Client: The target is a phage tail assembly protein from Enterobacterales: MMTETMKASGTLALGVEYNGEMHRDYVLRLPTVGDEIDASDADVPDSGFGVALMAACLEKLGTIPKENLTYDLLRGLLSEDYEQLRVARDELKKKLKPESGAGGTSDTPASGSGDTATATKTSGR

The starting binder is this nanobody: QLQLVESGGGLVQAGGSMRLSCAASRNIIGFSMGWHRQAPGKQRELVAKIYLEKARYADSVKGRFTISRDNTKNTVYLQMNSLKVEDTAVYYCAALDIATEDVYWGQGTQVTVSS

In silico complex, binder last:
Amino acid sequence: MMTETMKASGTLALGVEYNGEMHRDYVLRLPTVGDEIDASDADVPDSGFGVALMAACLEKLGTIPKENLTYDLLRGLLSEDYEQLRVARDELKKKLKPESGAGGTSDTPASGSGDTATATKTSGR
Amino acid sequence: QLQLVESGGGLVQAGGSMRLSCAASRNIIGFSMGWHRQAPGKQRELVAKIYLEKARYADSVKGRFTISRDNTKNTVYLQMNSLKVEDTAVYYCAALDIATEDVYWGQGTQVTVSS
Repeated sequence: MMTETMKASGTLALGVEYNGEMHRDYVLRLPTVGDEIDASDADVPDSGFGVALMAACLEKLGTIPKENLTYDLLRGLLSEDYEQLRVARDELKKKLKPESGAGGTSDTPASGSGDTATATKTSGR
Repeated sequence: QLQLVESGGGLVQAGGSMRLSCAASRNIIGFSMGWHRQAPGKQRELVAKIYLEKARYADSVKGRFTISRDNTKNTVYLQMNSLKVEDTAVYYCAALDIATEDVYWGQGTQVTVSS
């Protein structure tokens, strides 16, 4: 139980190629504050933060060494596979807030992360 | 949903100092805040960013620039010391919402360093 209470696992549709093999089986966990700091500090554009953070959340993807589960590797995922990882992480996040659970309505995200909204300097909400 | 307004730019002599401010329209605690710049004919580049207590700097500005934030004023600062002519650029404030992964940009403020 302890090893599985805060982890999600599954199999990607296509996965990613590494050393001539396709790797599809993942285990991921929720990000820590340290993961957020490291992903924000990473040498990636701000638009790539989400992928960098997901890379930190992956404990396993096939047999790829942990140190090679990187932003650059995950940039090669099909968008549908990346969305599967996001959904899995969101479902894991819901376990932290087990509200009454009466409806059990799915927390189905409409798409991947939020869109590519860009801030403006104008006054606003 | 988040507006960013830069101020503090202007003309400064090489070797001088200047502080830029970026006022946010609301609480910035959940944001990674940063400064970027774009010199004429160049691509926009990261200058500095800060999330929680960790700051990172472009190599070209390390030791000369300091990013800081005052969460009580929803403001991020860039202290620029030992300014060089090559620091001349439009400086933009940026915010990354860690929870939504949305990115917001300010309008920019011109910094001109004269020799």

Where do they meet?

Consultant: On a largely helical patch. The binder's S32 in CDR1 and K49, Y51, L52, K54 and R56 in CDR2 face an acidic stretch of the target, from E36 to D46. In CDR3, binder L96, I98 and E101 gather around target F49. Numbering runs sequentially along each chain, not by an antibody scheme. All structures and binding effects here are computed rather than measured.

Client: The first trial is D102K. Gain, loss or no change?

Consultant: No real change is predicted, so the starting design remains our baseline, the best so far. In CDR3, D102 only grazes target D115, and lysine finds no lasting partner. Such a marginal contact may explain why reversing the charge matters little.

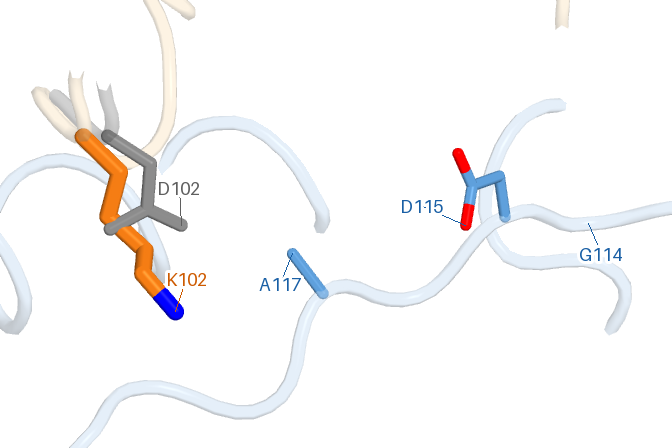
Binder swap D102K near target G114, D115 and A117, with the old side chain gray, the new one orange and target residues blue. Here and below, any dashes link polar atoms that lie close in one sampled model; only those that persist from model to model count as bonds in the text.

Client: Compare the T100P and Y104K variant with the baseline: which binds more tightly?

Consultant: The baseline, by a wide predicted margin. In CDR3, T100 has no stable contact and Y104 just brushes target A119, yet the variant cannot be placed reliably. Those contacts don't explain the loss. Proline might distort the loop, but either swap could be responsible.

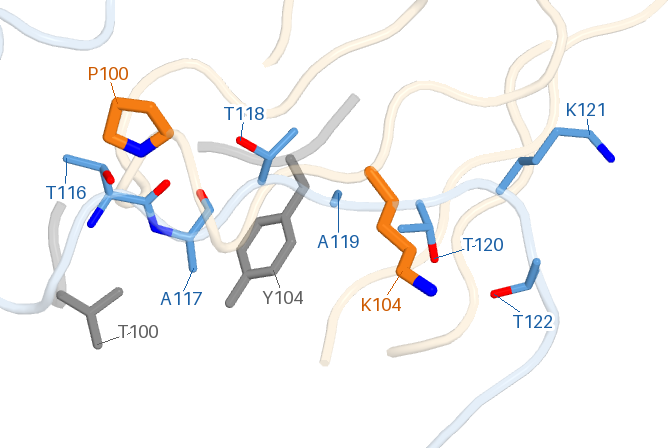
T100P and Y104K laid onto the earlier pose, beside target T116 through T122.

Client: Where does A55E land relative to the baseline?

Consultant: Above it in the predictions, so A55E is carried forward. The CDR2 alanine has no steady partner, while glutamate lightly touches target D41. The binder shifts, and its R56 loses a salt bridge to that same aspartate. These contacts leave the gain unexplained.

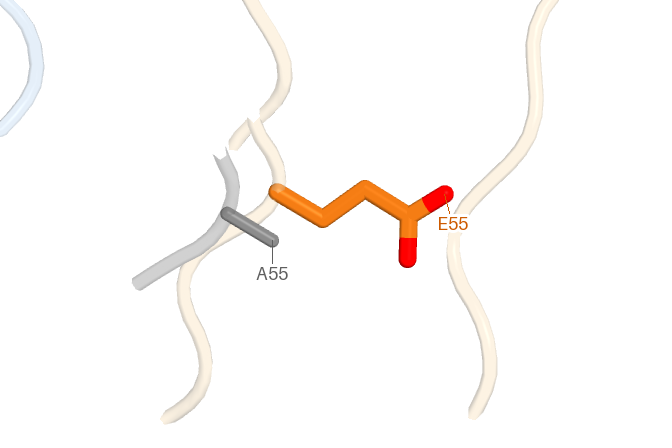
A55E, with no target residue close enough to draw.

Client: Which direction does affinity move with I98D?

Consultant: Sharply downward, as modelled. I98 in CDR3 rests against target E36 and F49; with aspartate, no dependable pose emerges. A likely reason is that the swap removes hydrophobic contact with the ring and puts a negative charge beside a glutamate.

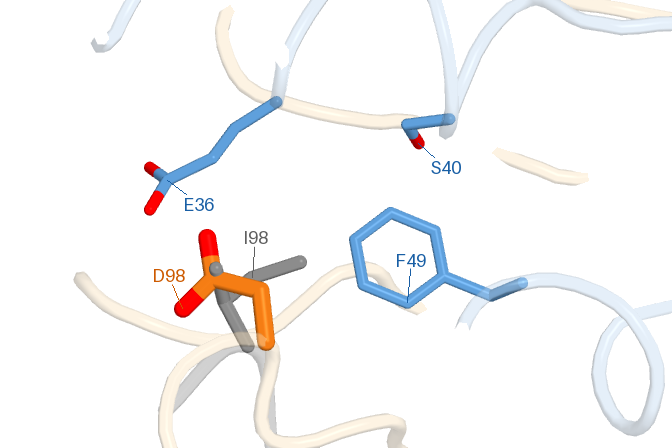
I98D with target E36, S40 and F49.

Client: Does the binder attach better after I98L?

Consultant: No, it is predicted to attach far less well. Isoleucine's fit against target E36 and F49 again gives way to an uncertain placement. Leucine is similarly greasy and the same size but branches farther from the backbone, which suggests that this position depends on shape as well as hydrophobicity.

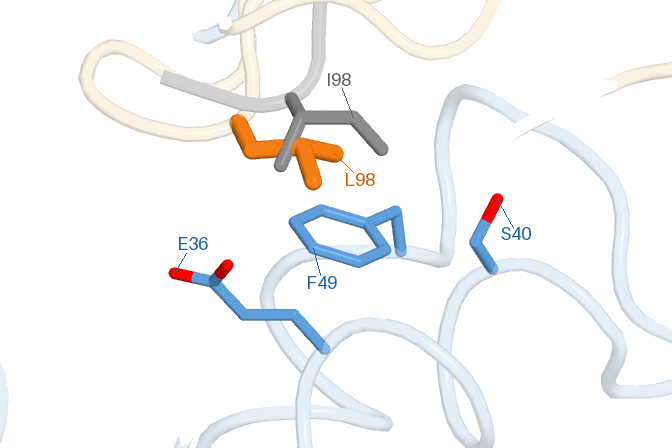
I98L with target E36, S40 and F49.

Client: Gain, loss or no change from R56H with L96F?

Consultant: A large predicted loss. In the baseline, binder R56 hydrogen-bonds to the backbone of target A42 and pairs with D43, while binder L96 lies against target D46 and F49. The variant has no trustworthy pose. Histidine may forfeit the salt bridge, or phenylalanine may crowd the interface; this trial cannot separate them.

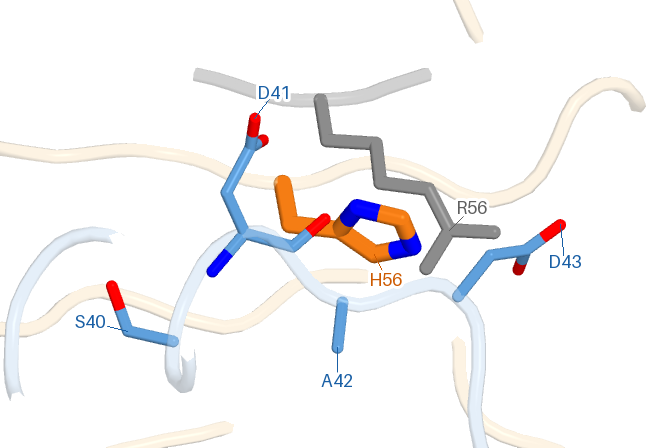
R56H with target S40, D41, A42 and D43.

Client: Which binds more tightly, the baseline or the variant with S32R and T100E?

Consultant: The baseline is expected to. Binder S32 hydrogen-bonds to target S40; arginine bonds to that residue's backbone and forms a salt bridge with target D46. Binder E100 skims target R86, where threonine has no steady contact. But the pose moves, and binder K49 and R56 lose their salt bridges to target D46 and D43. Those losses may outweigh the additions, including new K49 contacts with target D41 and A42, though neither swap is isolated.

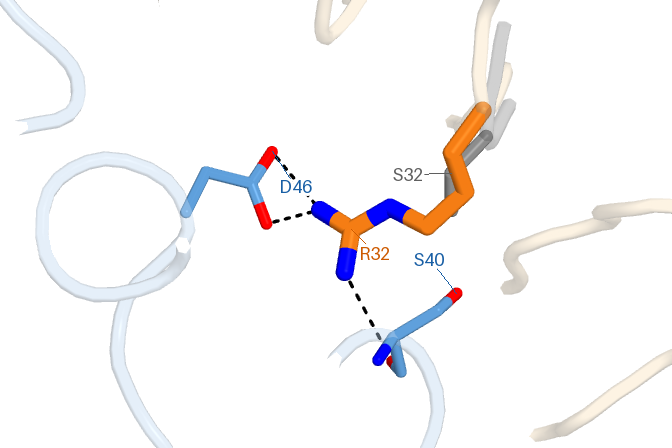
S32R with target S40 and D46.

Client: Where does K49F land?

Consultant: Far below the baseline in predicted binding. The binder's K49 donates a hydrogen bond to the backbone of target S40 and pairs with target D46. Phenylalanine can do neither, which may be why the variant finds no convincing position on this polar patch.

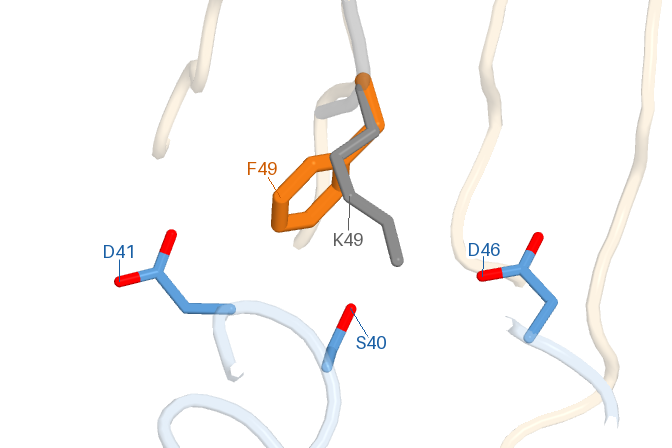
K49F laid onto the earlier pose, with target S40, D41 and D46.

Client: Which way does affinity move with S32Q?

Consultant: Upward, by prediction, and S32Q joins the baseline. Glutamine keeps serine's hydrogen bond to target S40 and adds one to D46. Binder K49 trades its salt bridge with target D46 for a hydrogen bond to the backbone of target A42. A longer, neutral side chain seems able to span S40 and D46 without displacing the binder.

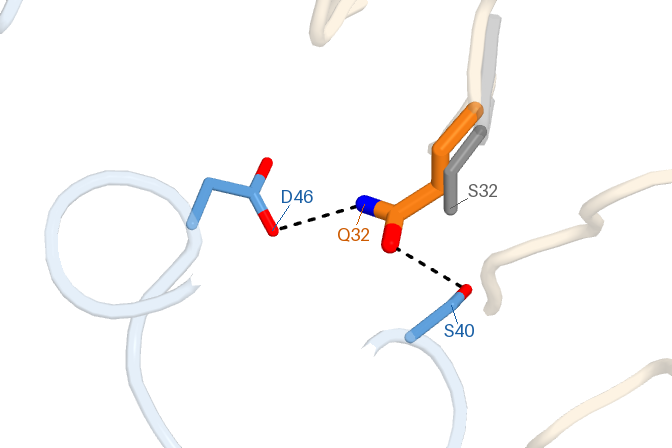
S32Q with target S40 and D46.

Client: Does the binder attach better after Y51F and R56E?

Consultant: No, computed binding is much weaker, with no reliable pose. Binder Y51 lies across target E36, I37 and S40 and hydrogen-bonds to E36; phenylalanine lacks the hydroxyl for that. R56E puts an acid where arginine meets target D41 and D43, inviting repulsion. Either swap, or both, could account for it.

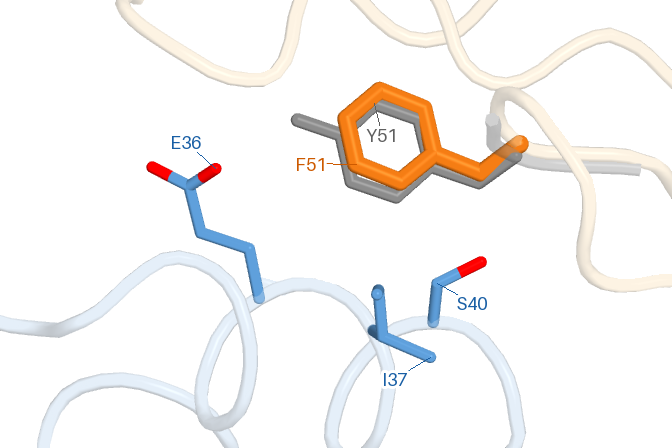
Y51F laid onto the earlier pose, with target E36, I37 and S40.

Client: Gain, loss or no change from L52K?

Consultant: Essentially no predicted change, so L52 stays. Lysine's long hydrocarbon stem can stand in for leucine against target I37, and it also reaches target V33. Meanwhile the binder repositions, and its D102 and V103 lose a salt bridge and a backbone hydrogen bond with target K121 and T122, respectively. The effects may cancel.

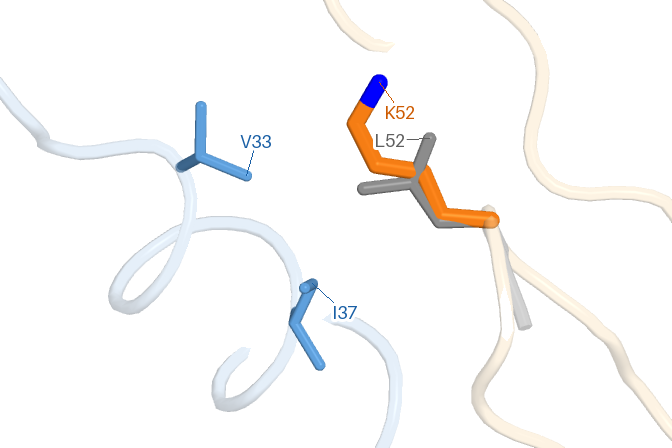
L52K with target V33 and I37, the old binder laid onto the new pose.

Client: Compare E101D with the baseline: which holds the target more tightly?

Consultant: The baseline, and the modelled gap is large. Binder E101 lies against target F49 and G50 and forms a salt bridge with R89. The shorter aspartate keeps G50 and pairs with target R86 instead, but loses F49. Since the charge is preserved, reach and packing appear to matter more.

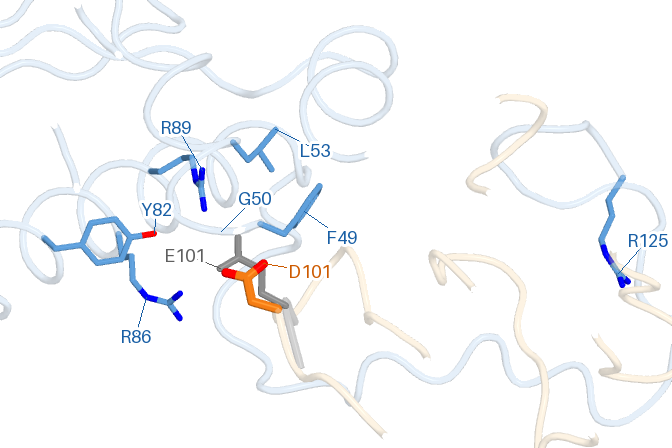
E101D among target residues including F49, G50, R86 and R89.

Client: Where does T100V with E101S land?

Consultant: Far below the baseline, as computed. Valine loses threonine's faint touch on target S111. Serine only brushes target F49 and G50 and has no salt bridge to R89. The pose changes, and bonds to target K121 and T122 go too. Reduced packing at binder position 101 is a plausible cause, though the swaps come together.

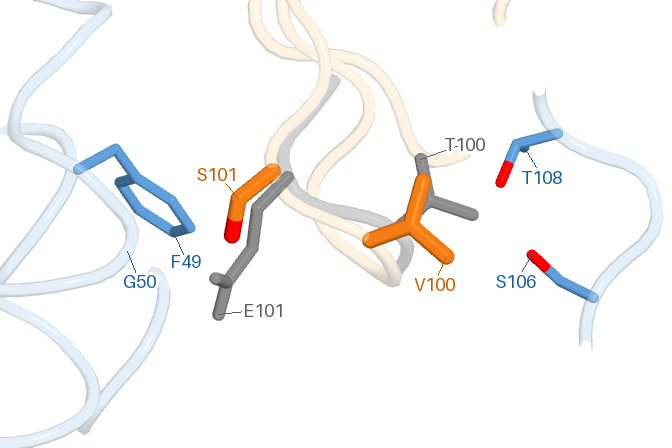
E101S and T100V with target F49, G50, S106 and T108, the old binder laid onto the new pose.

Client: Which direction does affinity move with E101F and V103I?

Consultant: Predicted affinity rises, and both swaps enter the baseline. Binder F101 gives up the salt bridge to target R89 but keeps F49 and G50 and adds L53 and G114. Binder I103 keeps valine's contact with target D46, gains S47 and loses T122. As the pose adjusts, bonds to target K121 and T120 also disappear. Broader nonpolar packing probably compensates, but neither swap can take sole credit.

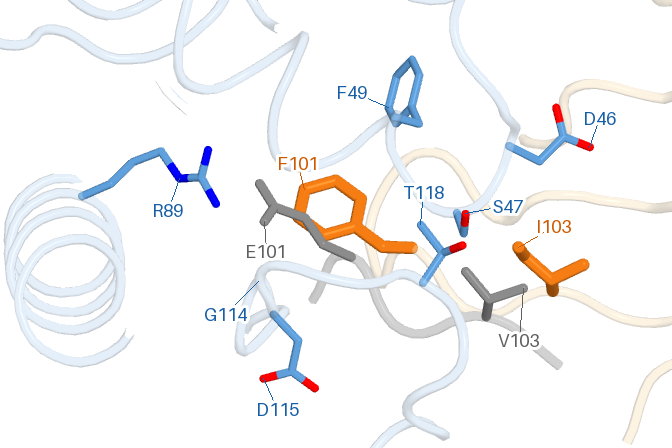
E101F and V103I among target residues including D46, S47, F49, R89 and G114.

Client: Does the binder attach better after Y51E and R56Y?

Consultant: No, it is expected to attach far less well, and its placement is uncertain. Y51E replaces the ring lying on target E36, I37 and S40 with an acid that E36 may repel. R56Y removes the charge that pairs with target D43. Their separate costs are unknown.

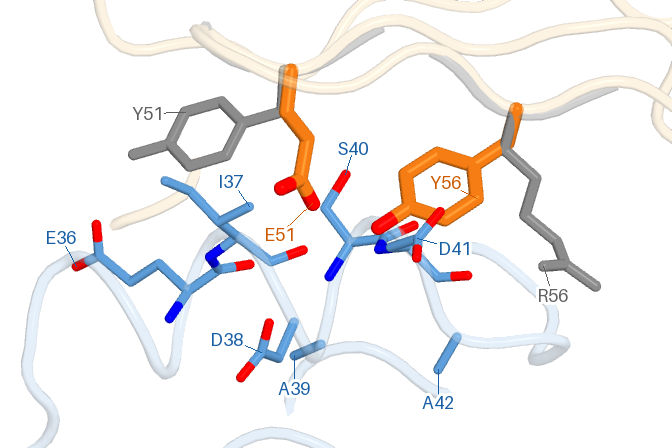
R56Y and Y51E laid onto the earlier pose, beside target E36 through A42.

Client: Gain, loss or no change from R56H alone?

Consultant: No appreciable change is predicted, so R56 stays. Histidine loses arginine's salt bridge to target D43, but in a shifted pose it hydrogen-bonds to both the backbone and side chain of target D41. That bridge therefore looks dispensable. This also points toward L96F in the earlier paired loss, although the baseline has changed since.

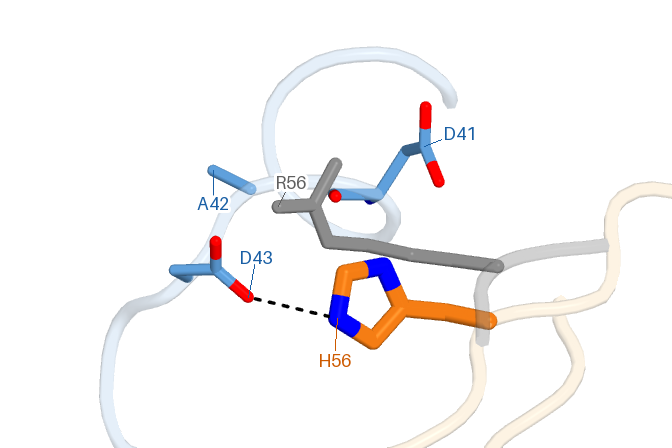
R56H with target D41, A42 and D43.

Client: Which design is best overall?

Consultant: The one carrying S32Q, A55E, E101F and V103I, which is predicted to bind far better than the start and has a confidently modelled interface. Its sequence is: QLQLVESGGGLVQAGGSMRLSCAASRNIIGFQMGWHRQAPGKQRELVAKIYLEKERYADSVKGRFTISRDNTKNTVYLQMNSLKVEDTAVYYCAALDIATFDIYWGQGTQVTVSS

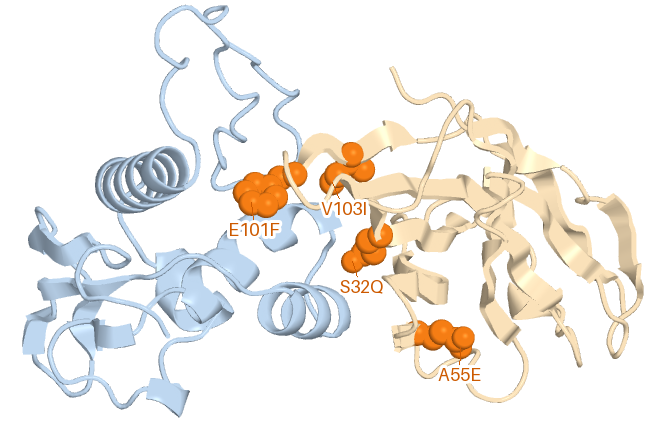
The whole final complex, with the target pale blue, the binder pale orange and side chains that differ from the start as orange spheres.

Client: What does this target want from a binder?

Consultant: The predictions favor hydrogen-bond donors along the target's acidic stretch. On the binder, that means glutamine at 32, lysine at 49, tyrosine at 51, and arginine or histidine at 56. Leucine or lysine at 52 covers target I37, and glutamate at binder position 55 helps for unclear reasons.

Around target F49, they favor closely fitted hydrophobic side chains: binder L96, I98 and F101, the last paired with I103 against target D46 and S47.

They argue against replacing binder I98, even with leucine, shortening residue 101, or putting phenylalanine in place of K49. Replacing Y51, enlarging L96, placing arginine at 32 or an acid at 56, and combining T100P with Y104K also look risky, though that evidence comes only from paired swaps.